# Interface swaps in a nanobody against a *Solirubrobacter* receiver domain

The target is a response regulator receiver domain-containing protein from *Solirubrobacter*.

Target sequence: MPELPSALVVDDDPVSLMLLSAWATGAGLKPATATDGLQAHRILLSGLKPAVIVTDIEMPKLDGHALIKRVRENVALSTIPVIVVSSQPPEDEHEADHWFGKGDSARVTSVLRAVAAAAG

Starting nanobody, numbered sequentially along the chain: QVQLVESGGGLAKPGGSLRLSCVATGTIGSIDSAGWYRQAPGKDRELVAEIFRLNALYYADSVKGRFTISRDDAKNAVYLQMSDLKSEDTAVYYCNIADRSYRGGTPRIKGYWGQGTRVTVSS

Structure prediction before any mutation:
Amino acid sequence: MPELPSALVVDDDPVSLMLLSAWATGAGLKPATATDGLQAHRILLSGLKPAVIVTDIEMPKLDGHALIKRVRENVALSTIPVIVVSSQPPEDEHEADHWFGKGDSARVTSVLRAVAAAAG
Amino acid sequence: QVQLVESGGGLAKPGGSLRLSCVATGTIGSIDSAGWYRQAPGKDRELVAEIFRLNALYYADSVKGRFTISRDDAKNAVYLQMSDLKSEDTAVYYCNIADRSYRGGTPRIKGYWGQGTRVTVSS
């Protein structure tokens, strides 16, 4: 059986983290979880090459904006799609590939399925 | 600066069809994602359909099977084919396009809105 492509799911709220992980699984991705941007960045540096990063913005230690900046600055990681799922609205211009609200499960799942298919 | 020009609205009978068009003009890089929203009198604006990169699609339940969103990247255009129109589809329809550009390899996403095109479905 082919291995599923990974999703790195990042959120400091355990309920949100569980929900995002379930959405990733339902889309055909294998979730790896982090509770803040610093943990997420360490996982990426340890060699995980996810097909997508799904992240909240407001998190302790390293927030989602800073995580995205770290990802984009590292040539080995810079092309990984980043999807924000946050109660915080996007600014007029942003650096994530997509920005969704916490209630946007159908839209998020649609994008995650497409990412999973492209990686397979 | 980017401007969106919507067209194709008008009057239709129930069961009829209309095709909405939205063309981006000006200094657009590429369409990242695009959607159609609608606002009926006295109601909040609602998302009707959305098309993302990699052909990911979203449709509101009220329009599934009747409406089809599509895009033509060569023309910087987004379309909404509306079929089997119902009176509850009466609204002003707004196009939203997210422009994707890059600065030093980093994507920059900026959204733009059209002025709206009116669709009236009356018996």

All structures and binding outcomes described here were computed, and none was measured in an assay.

## Phe52→Ile/Ala56→Gln/Arg100→Gln

In the binder's CDR2, Phe52 lay against target His98, Phe100 and Val111, and Ala56 also touched Val111. Binder Arg100, in CDR3, formed a salt bridge with target Asp97. Set against the starting design, the first incumbent, the mutant was predicted to be a far weaker binder. It could not be placed reliably on the target. Losing an aromatic ring, crowding a small site or removing a charge could each have contributed.

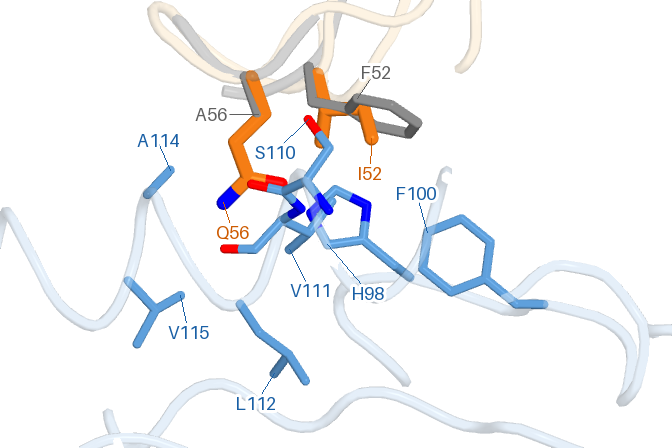
Phe52→Ile and Ala56→Gln are overlaid on the earlier pose near target His98, Phe100 and Val111, with old side chains gray, new ones orange and target residues blue. Only one of the repeated predictions is pictured each time, with dashes for its possible hydrogen bonds; a bond that most other predictions lack is treated as absent in the text.

## Leu57→Val

Binder Leu57, in CDR2, made a backbone hydrogen bond to Ser110 on a target helix. The mutant was predicted to bind worse than the incumbent. The hydrogen bond survived, but neighboring Ala56 lost contact with target Val111. Valine branches close to the backbone and may have shifted this stretch of the binder.

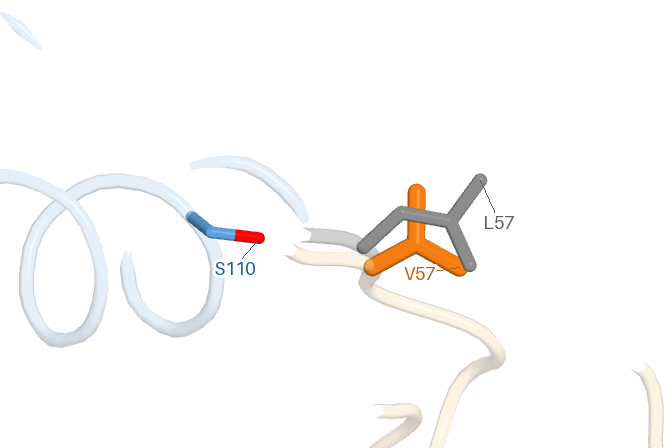
Leu57→Val is shown beside target Ser110.

## Pro107→Val/Arg108→Lys/Lys110→Arg

In the binder's CDR3, Pro107 rested on target Arg72, Arg108 lay against target Glu93 and Glu95, and Lys110 paired with target Asp92. Predicted affinity rose, and the mutant became the incumbent.

Lys108 stayed against Glu93 and formed a salt bridge with Glu95, while binder Arg103 gained one with Glu93. Val107 only grazed the target, and Arg110 did not keep the Asp92 bridge. Better charge pairing along this acidic target loop was a plausible cause, although no individual swap could be credited.

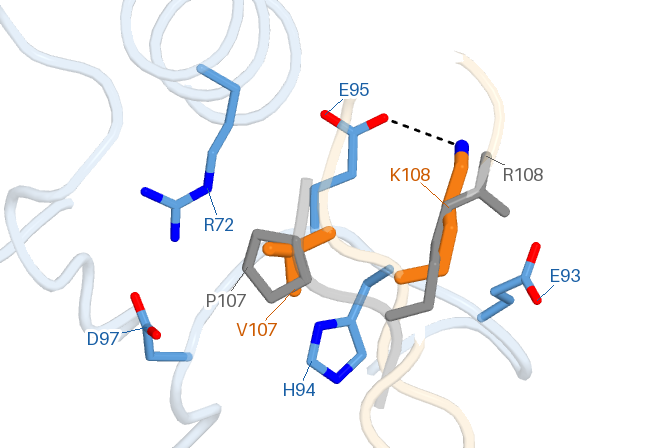
Arg108→Lys and Pro107→Val are shown with target Arg72, Glu93, His94, Glu95 and Asp97.

## Arg110→Asp

Binder Arg110 made only glancing contact with target Asp92 and Glu93. Set against the incumbent, the mutant was predicted to be a much weaker binder, and no dependable complex emerged. The new carboxylate was probably repelled by the acidic loop. Electrostatic forces reach beyond direct contact, so even a peripheral residue can matter.

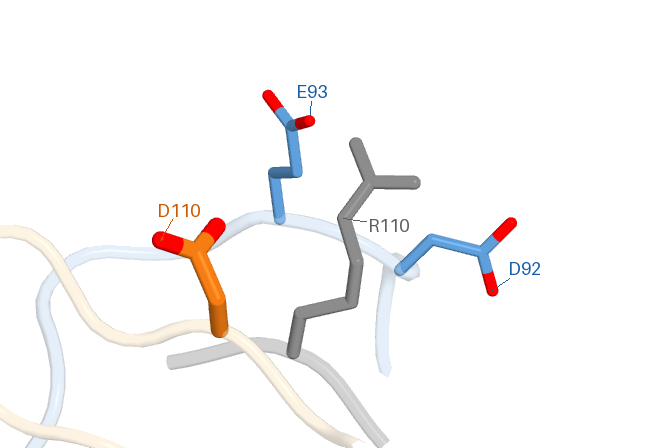
Arg110→Asp is shown near target Asp92 and Glu93.

## Ser33→Arg/Phe52→Lys/Ile109→Pro

Binder Ser33, in CDR1, brushed target His98, while Phe52 covered target His98, Phe100 and Val111. In CDR3, Ile109 lay against target His94, and their backbones shared a hydrogen bond. The mutant was a far worse binder than the incumbent in the prediction, with no trustworthy binding mode. Arginine may have crowded its site, lysine brought charge to a largely nonpolar patch, and proline lacks a backbone NH to donate. Any of these could have been responsible.

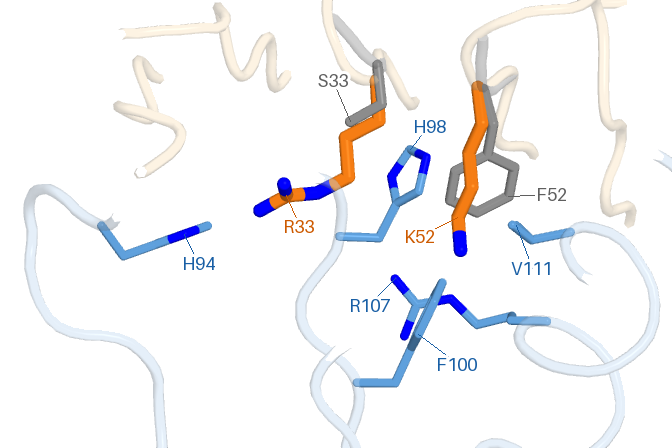
Phe52→Lys and Ser33→Arg are overlaid on the earlier pose beside target His94, His98, Phe100, Arg107 and Val111.

## Leu54→Ile/Tyr58→Ser/Thr106→Ser

In CDR2, binder Leu54 covered target Ala114, Val115 and Ala118, and Tyr58 lay on Ala106 and Arg107 of the same helix. Binder Thr106, in CDR3, touched target Glu95. Computed affinity fell sharply, and the mutant's position on the target was uncertain. Together the swaps reshaped one hydrophobic side chain and removed a ring and a methyl group, probably leaving a poorer fit.

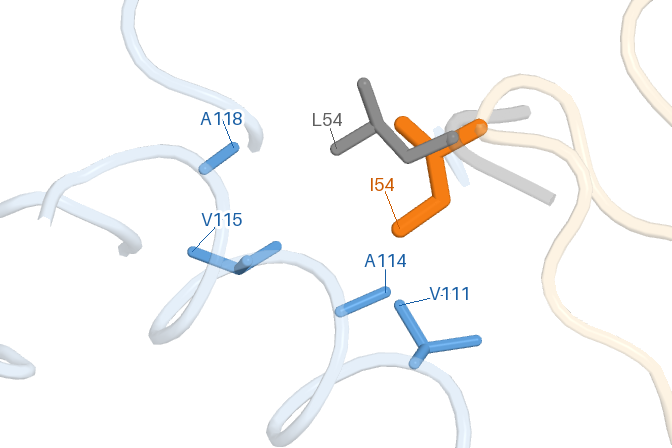
Leu54→Ile is overlaid on the earlier pose against target Val111, Ala114, Val115 and Ala118.

## Tyr58→Phe

The ring of binder Tyr58 rested on target Ala106 and Arg107. Set against the incumbent, the mutant was predicted to be a roughly equivalent binder, and tyrosine was retained. Phenylalanine preserved the same contacts, suggesting that the ring did the packing and the hydroxyl added little.

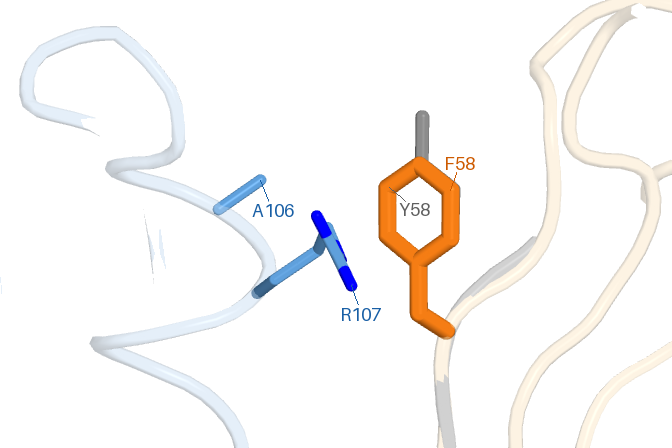
Tyr58→Phe is shown against target Ala106 and Arg107.

## Asp32→Asn

Binder Asp32, in CDR1, sat close to the like charge of target Asp97. The mutant was predicted to be a far better binder than the incumbent and replaced it. Asn32 formed a hydrogen bond to the backbone of Asp97. Asparagine is nearly the same shape as aspartate but is neutral and can donate hydrogen bonds, so the swap probably turned a repulsion into an attraction without demanding more room.

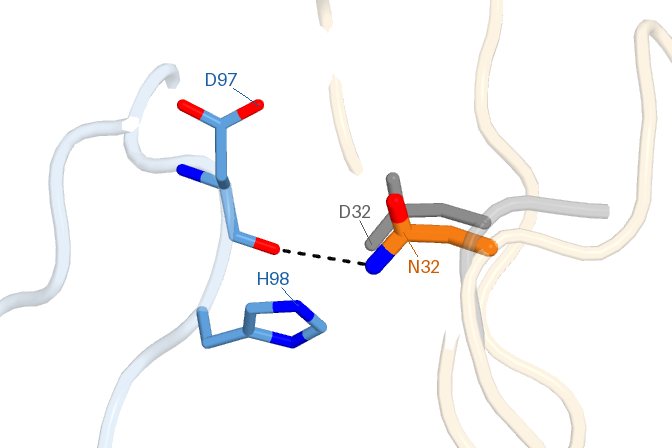
Asp32→Asn is shown beside target Asp97 and His98.

## Ala56→Ile

The methyl group of binder Ala56 sat against target Val111. Predicted affinity dropped steeply, and alanine was kept. Ile56 touched target Ser110 and Ala114 instead. Binder Leu54 lost its contacts with target Ala114 and Val115, and binder Leu57 lost its hydrogen bond to Ser110. The larger side chain apparently wedged CDR2 away from the helix, making contacts at its neighbors' expense.

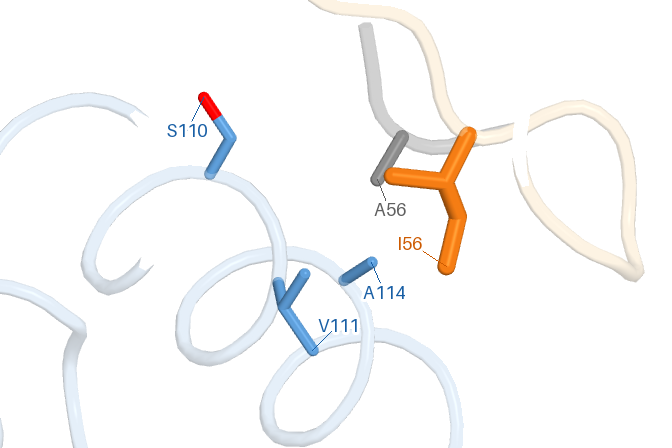
Ala56→Ile is shown with target Ser110, Val111 and Ala114.

## Tyr58→Ile/Val107→Thr/Ile109→Leu

Binder Tyr58 lay on target Ala106 and Arg107, Val107 skimmed target His94 and Glu95, and Ile109 both packed against His94 and bonded to its backbone. Set against the incumbent, the mutant was predicted to be a far weaker binder.

Ile58 kept the old partners and reached target Ser110, while Thr107 remained peripheral. Leu109 kept the backbone bond, but its side chain moved to target Ala96 and Asp97. Target Arg107 lost packing with binder Leu47 and gained it with Glu50 and Phe52, and binder Arg100 approached the like charge of target Arg72. The interface seemed to have shifted unfavorably, though the responsible swap could not be identified.

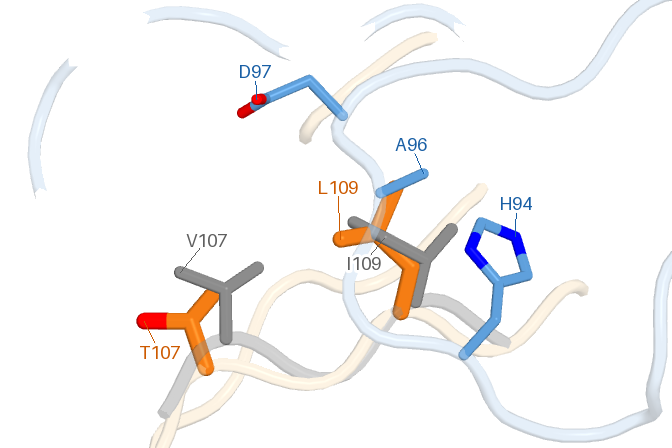
Ile109→Leu and Val107→Thr are shown with target His94, Ala96 and Asp97.

## Phe52→Trp/Leu54→Trp/Ala56→Leu

Binder Phe52, Leu54 and Ala56 together covered the target surface from His98 and Phe100 across Val111, Ala114, Val115 and Ala118. The mutant was expected to bind far worse than the incumbent, and no convincing complex was found. Every replacement was hydrophobic but larger, so their combined bulk probably exceeded the available space.

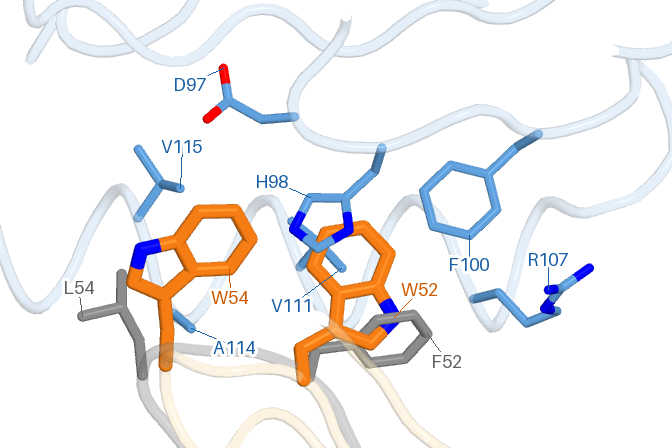
Phe52→Trp and Leu54→Trp are overlaid on the earlier pose near target His98, Phe100, Val111, Ala114 and Val115.

## Arg103→Asn

Binder Arg103, in CDR3, formed a salt bridge with target Glu93. Modelled affinity declined, and arginine stayed. Asn103 scarcely reached Glu93, and binder Thr106 lost its contact with target Glu95. The shorter, neutral side chain probably loosened the hold of CDR3 on the acidic loop.

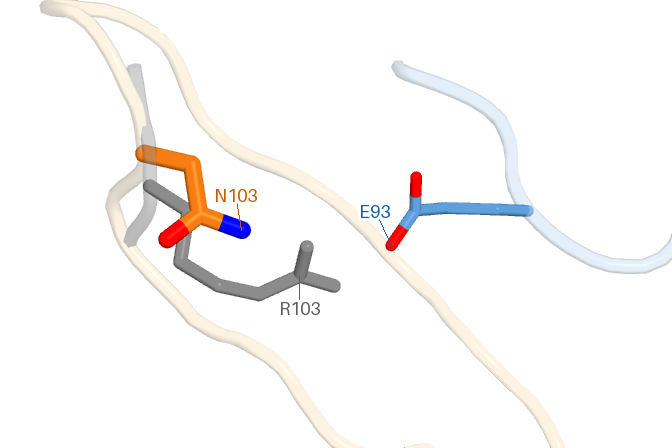
Arg103→Asn is shown near target Glu93.

## Asn32→His

Binder Asn32 was hydrogen-bonded to the backbone of target Asp97. Set against the incumbent, the mutant was predicted to be a much weaker binder. His32 kept that bond and also pressed against Asp97, while binder Arg100 lost its salt bridge to the same residue. The ring may have crowded a site better suited to a compact amide, though the contacts did not fully explain so large a decline.

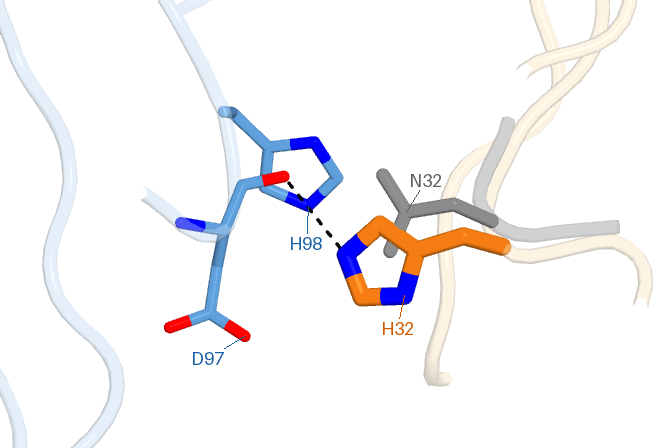
Asn32→His is shown beside target Asp97 and His98.

## Arg53→Ile

Binder Arg53, in CDR2, formed a salt bridge with target Asp97. The mutant was predicted to be a better binder than the incumbent and took its place.

Ile53 nestled against target Pro81, Asp97, His98 and Val111 and made a backbone hydrogen bond to His98. Binder Phe52 also gained contact with target Arg107. Salt bridges pay a cost for displacing water from their charges, and close nonpolar packing with a backbone bond apparently offered more here.

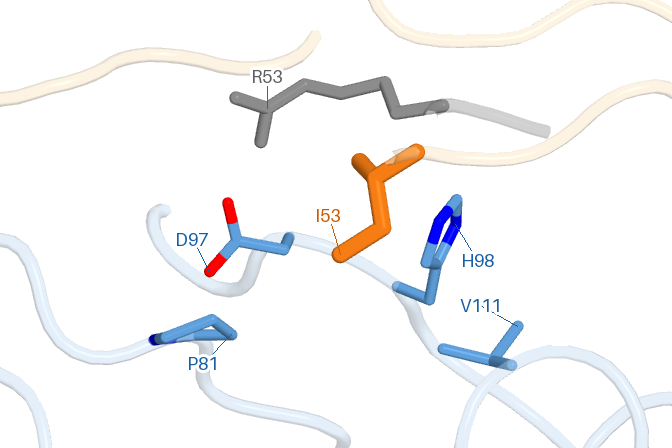
Arg53→Ile is shown with target Pro81, Asp97, His98 and Val111.

## Ile53→Pro

Binder Ile53 occupied the space beside target Pro81, Asp97, His98 and Val111, with a backbone bond to His98. Predicted affinity went down, and isoleucine was retained. Pro53 touched only His98, and the bond disappeared. Binder Phe52 lost contact with target His98 and Arg107, and binder Ala56 with target Val111. Proline's short, rigid ring and missing NH probably left the site underfilled and distorted CDR2.

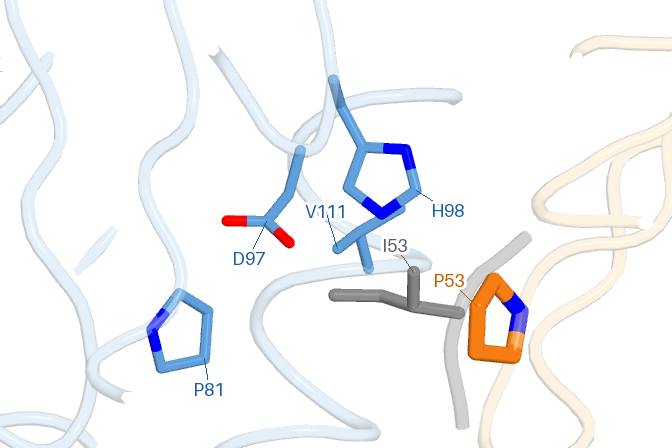
Ile53→Pro is shown with target Pro81, Asp97, His98 and Val111.

## Val107→Tyr

Binder Val107 lay at the fringe of target His94 and Glu95. Set against the incumbent, the mutant was predicted to be about an equivalent binder, so valine stayed. Tyr107 was similarly peripheral, which probably explained why its bulk was tolerated. Binder Thr106 gained a hydrogen bond to target Glu95, while binder Arg100 lost its bridge to target Asp97, and these changes may have offset each other.

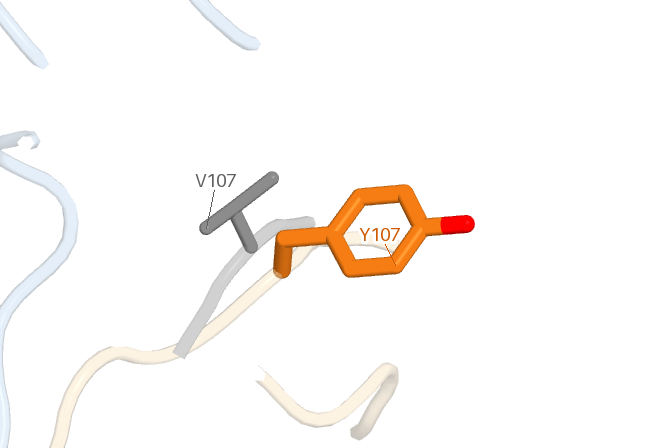
Val107→Tyr is shown with no target residue close enough to be drawn.

## Gly111→Phe

Binder Gly111, in CDR3, made only light contact with target Asp92. The mutant was predicted to bind worse than the incumbent and was set aside. Phe111 gained a backbone-to-backbone hydrogen bond with Asp92 and packed against target His94, so the contacts did not explain the decline. The loop may have depended on glycine's conformational freedom.

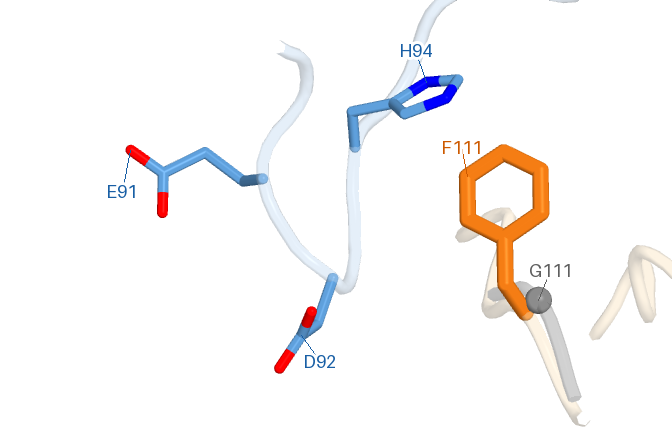
Gly111→Phe is shown with target Glu91, Asp92 and His94.

## Ala56→Leu/Leu57→Val/Lys108→Tyr

Binder Ala56 touched target Val111, and Leu57 made its backbone bond to target Ser110. Binder Lys108 lay against target Glu93 and paired with Glu95. Computed affinity fell greatly, and the mutant had no reliable placement. Added bulk at 56 and valine at 57 had each been unfavorable alone, and tyrosine removed a complementary charge, so several effects may have combined.

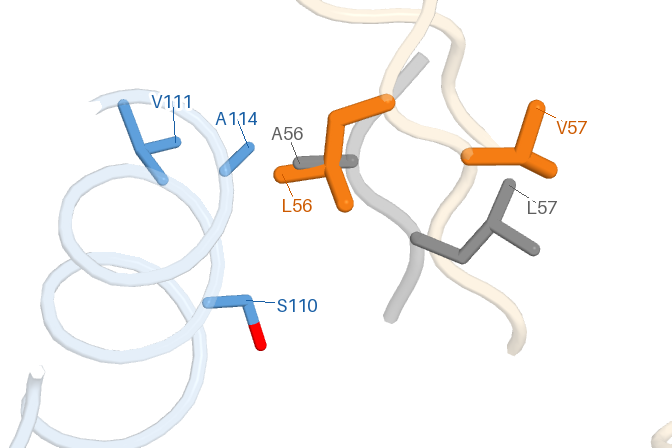
Ala56→Leu and Leu57→Val are shown with target Ser110, Val111 and Ala114.

## The resulting design

The best design carried Asp32→Asn/Arg53→Ile/Pro107→Val/Arg108→Lys/Lys110→Arg. It was predicted to bind far better than the starting nanobody, and its interface was modelled with confidence.

Final sequence: QVQLVESGGGLAKPGGSLRLSCVATGTIGSINSAGWYRQAPGKDRELVAEIFILNALYYADSVKGRFTISRDDAKNAVYLQMSDLKSEDTAVYYCNIADRSYRGGTVKIRGYWGQGTRVTVSS

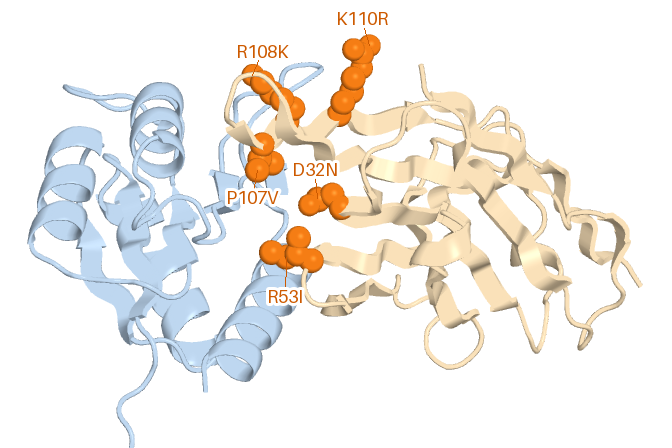
The whole final complex is shown with the target pale blue, the binder pale orange and side chains that differ from the start as orange spheres.

## What the target wants from a binder

Against the target's helix and adjoining strand, the predictions favored closely fitted nonpolar side chains: binder Phe52 over His98 and Phe100, Ile53 beside Pro81 and Val111, Leu54 along the helix and a small Ala56. The fit at 52 and 54 was probed only in combined swaps. Leucine was preferred to valine at 57, and either tyrosine or phenylalanine served at 58. Binder Leu47 and Glu50, never varied, supplied packing and a salt bridge at target Arg107.

Along the target's acidic loop, from Asp92 to Asp97, the predictions favored positive charge, supplied by binder Arg100, Arg103, Lys108 and Arg110, with a compact, neutral asparagine at 32. Binder Ile109 held a backbone bond to target His94, and position 107 accepted tyrosine as well as valine.

The predictions disfavored acidic residues at binder positions 32 and 110, added bulk at 32, 56 and 111, and proline at 53. New contacts were no guarantee of higher predicted affinity, especially when they displaced those of neighboring residues.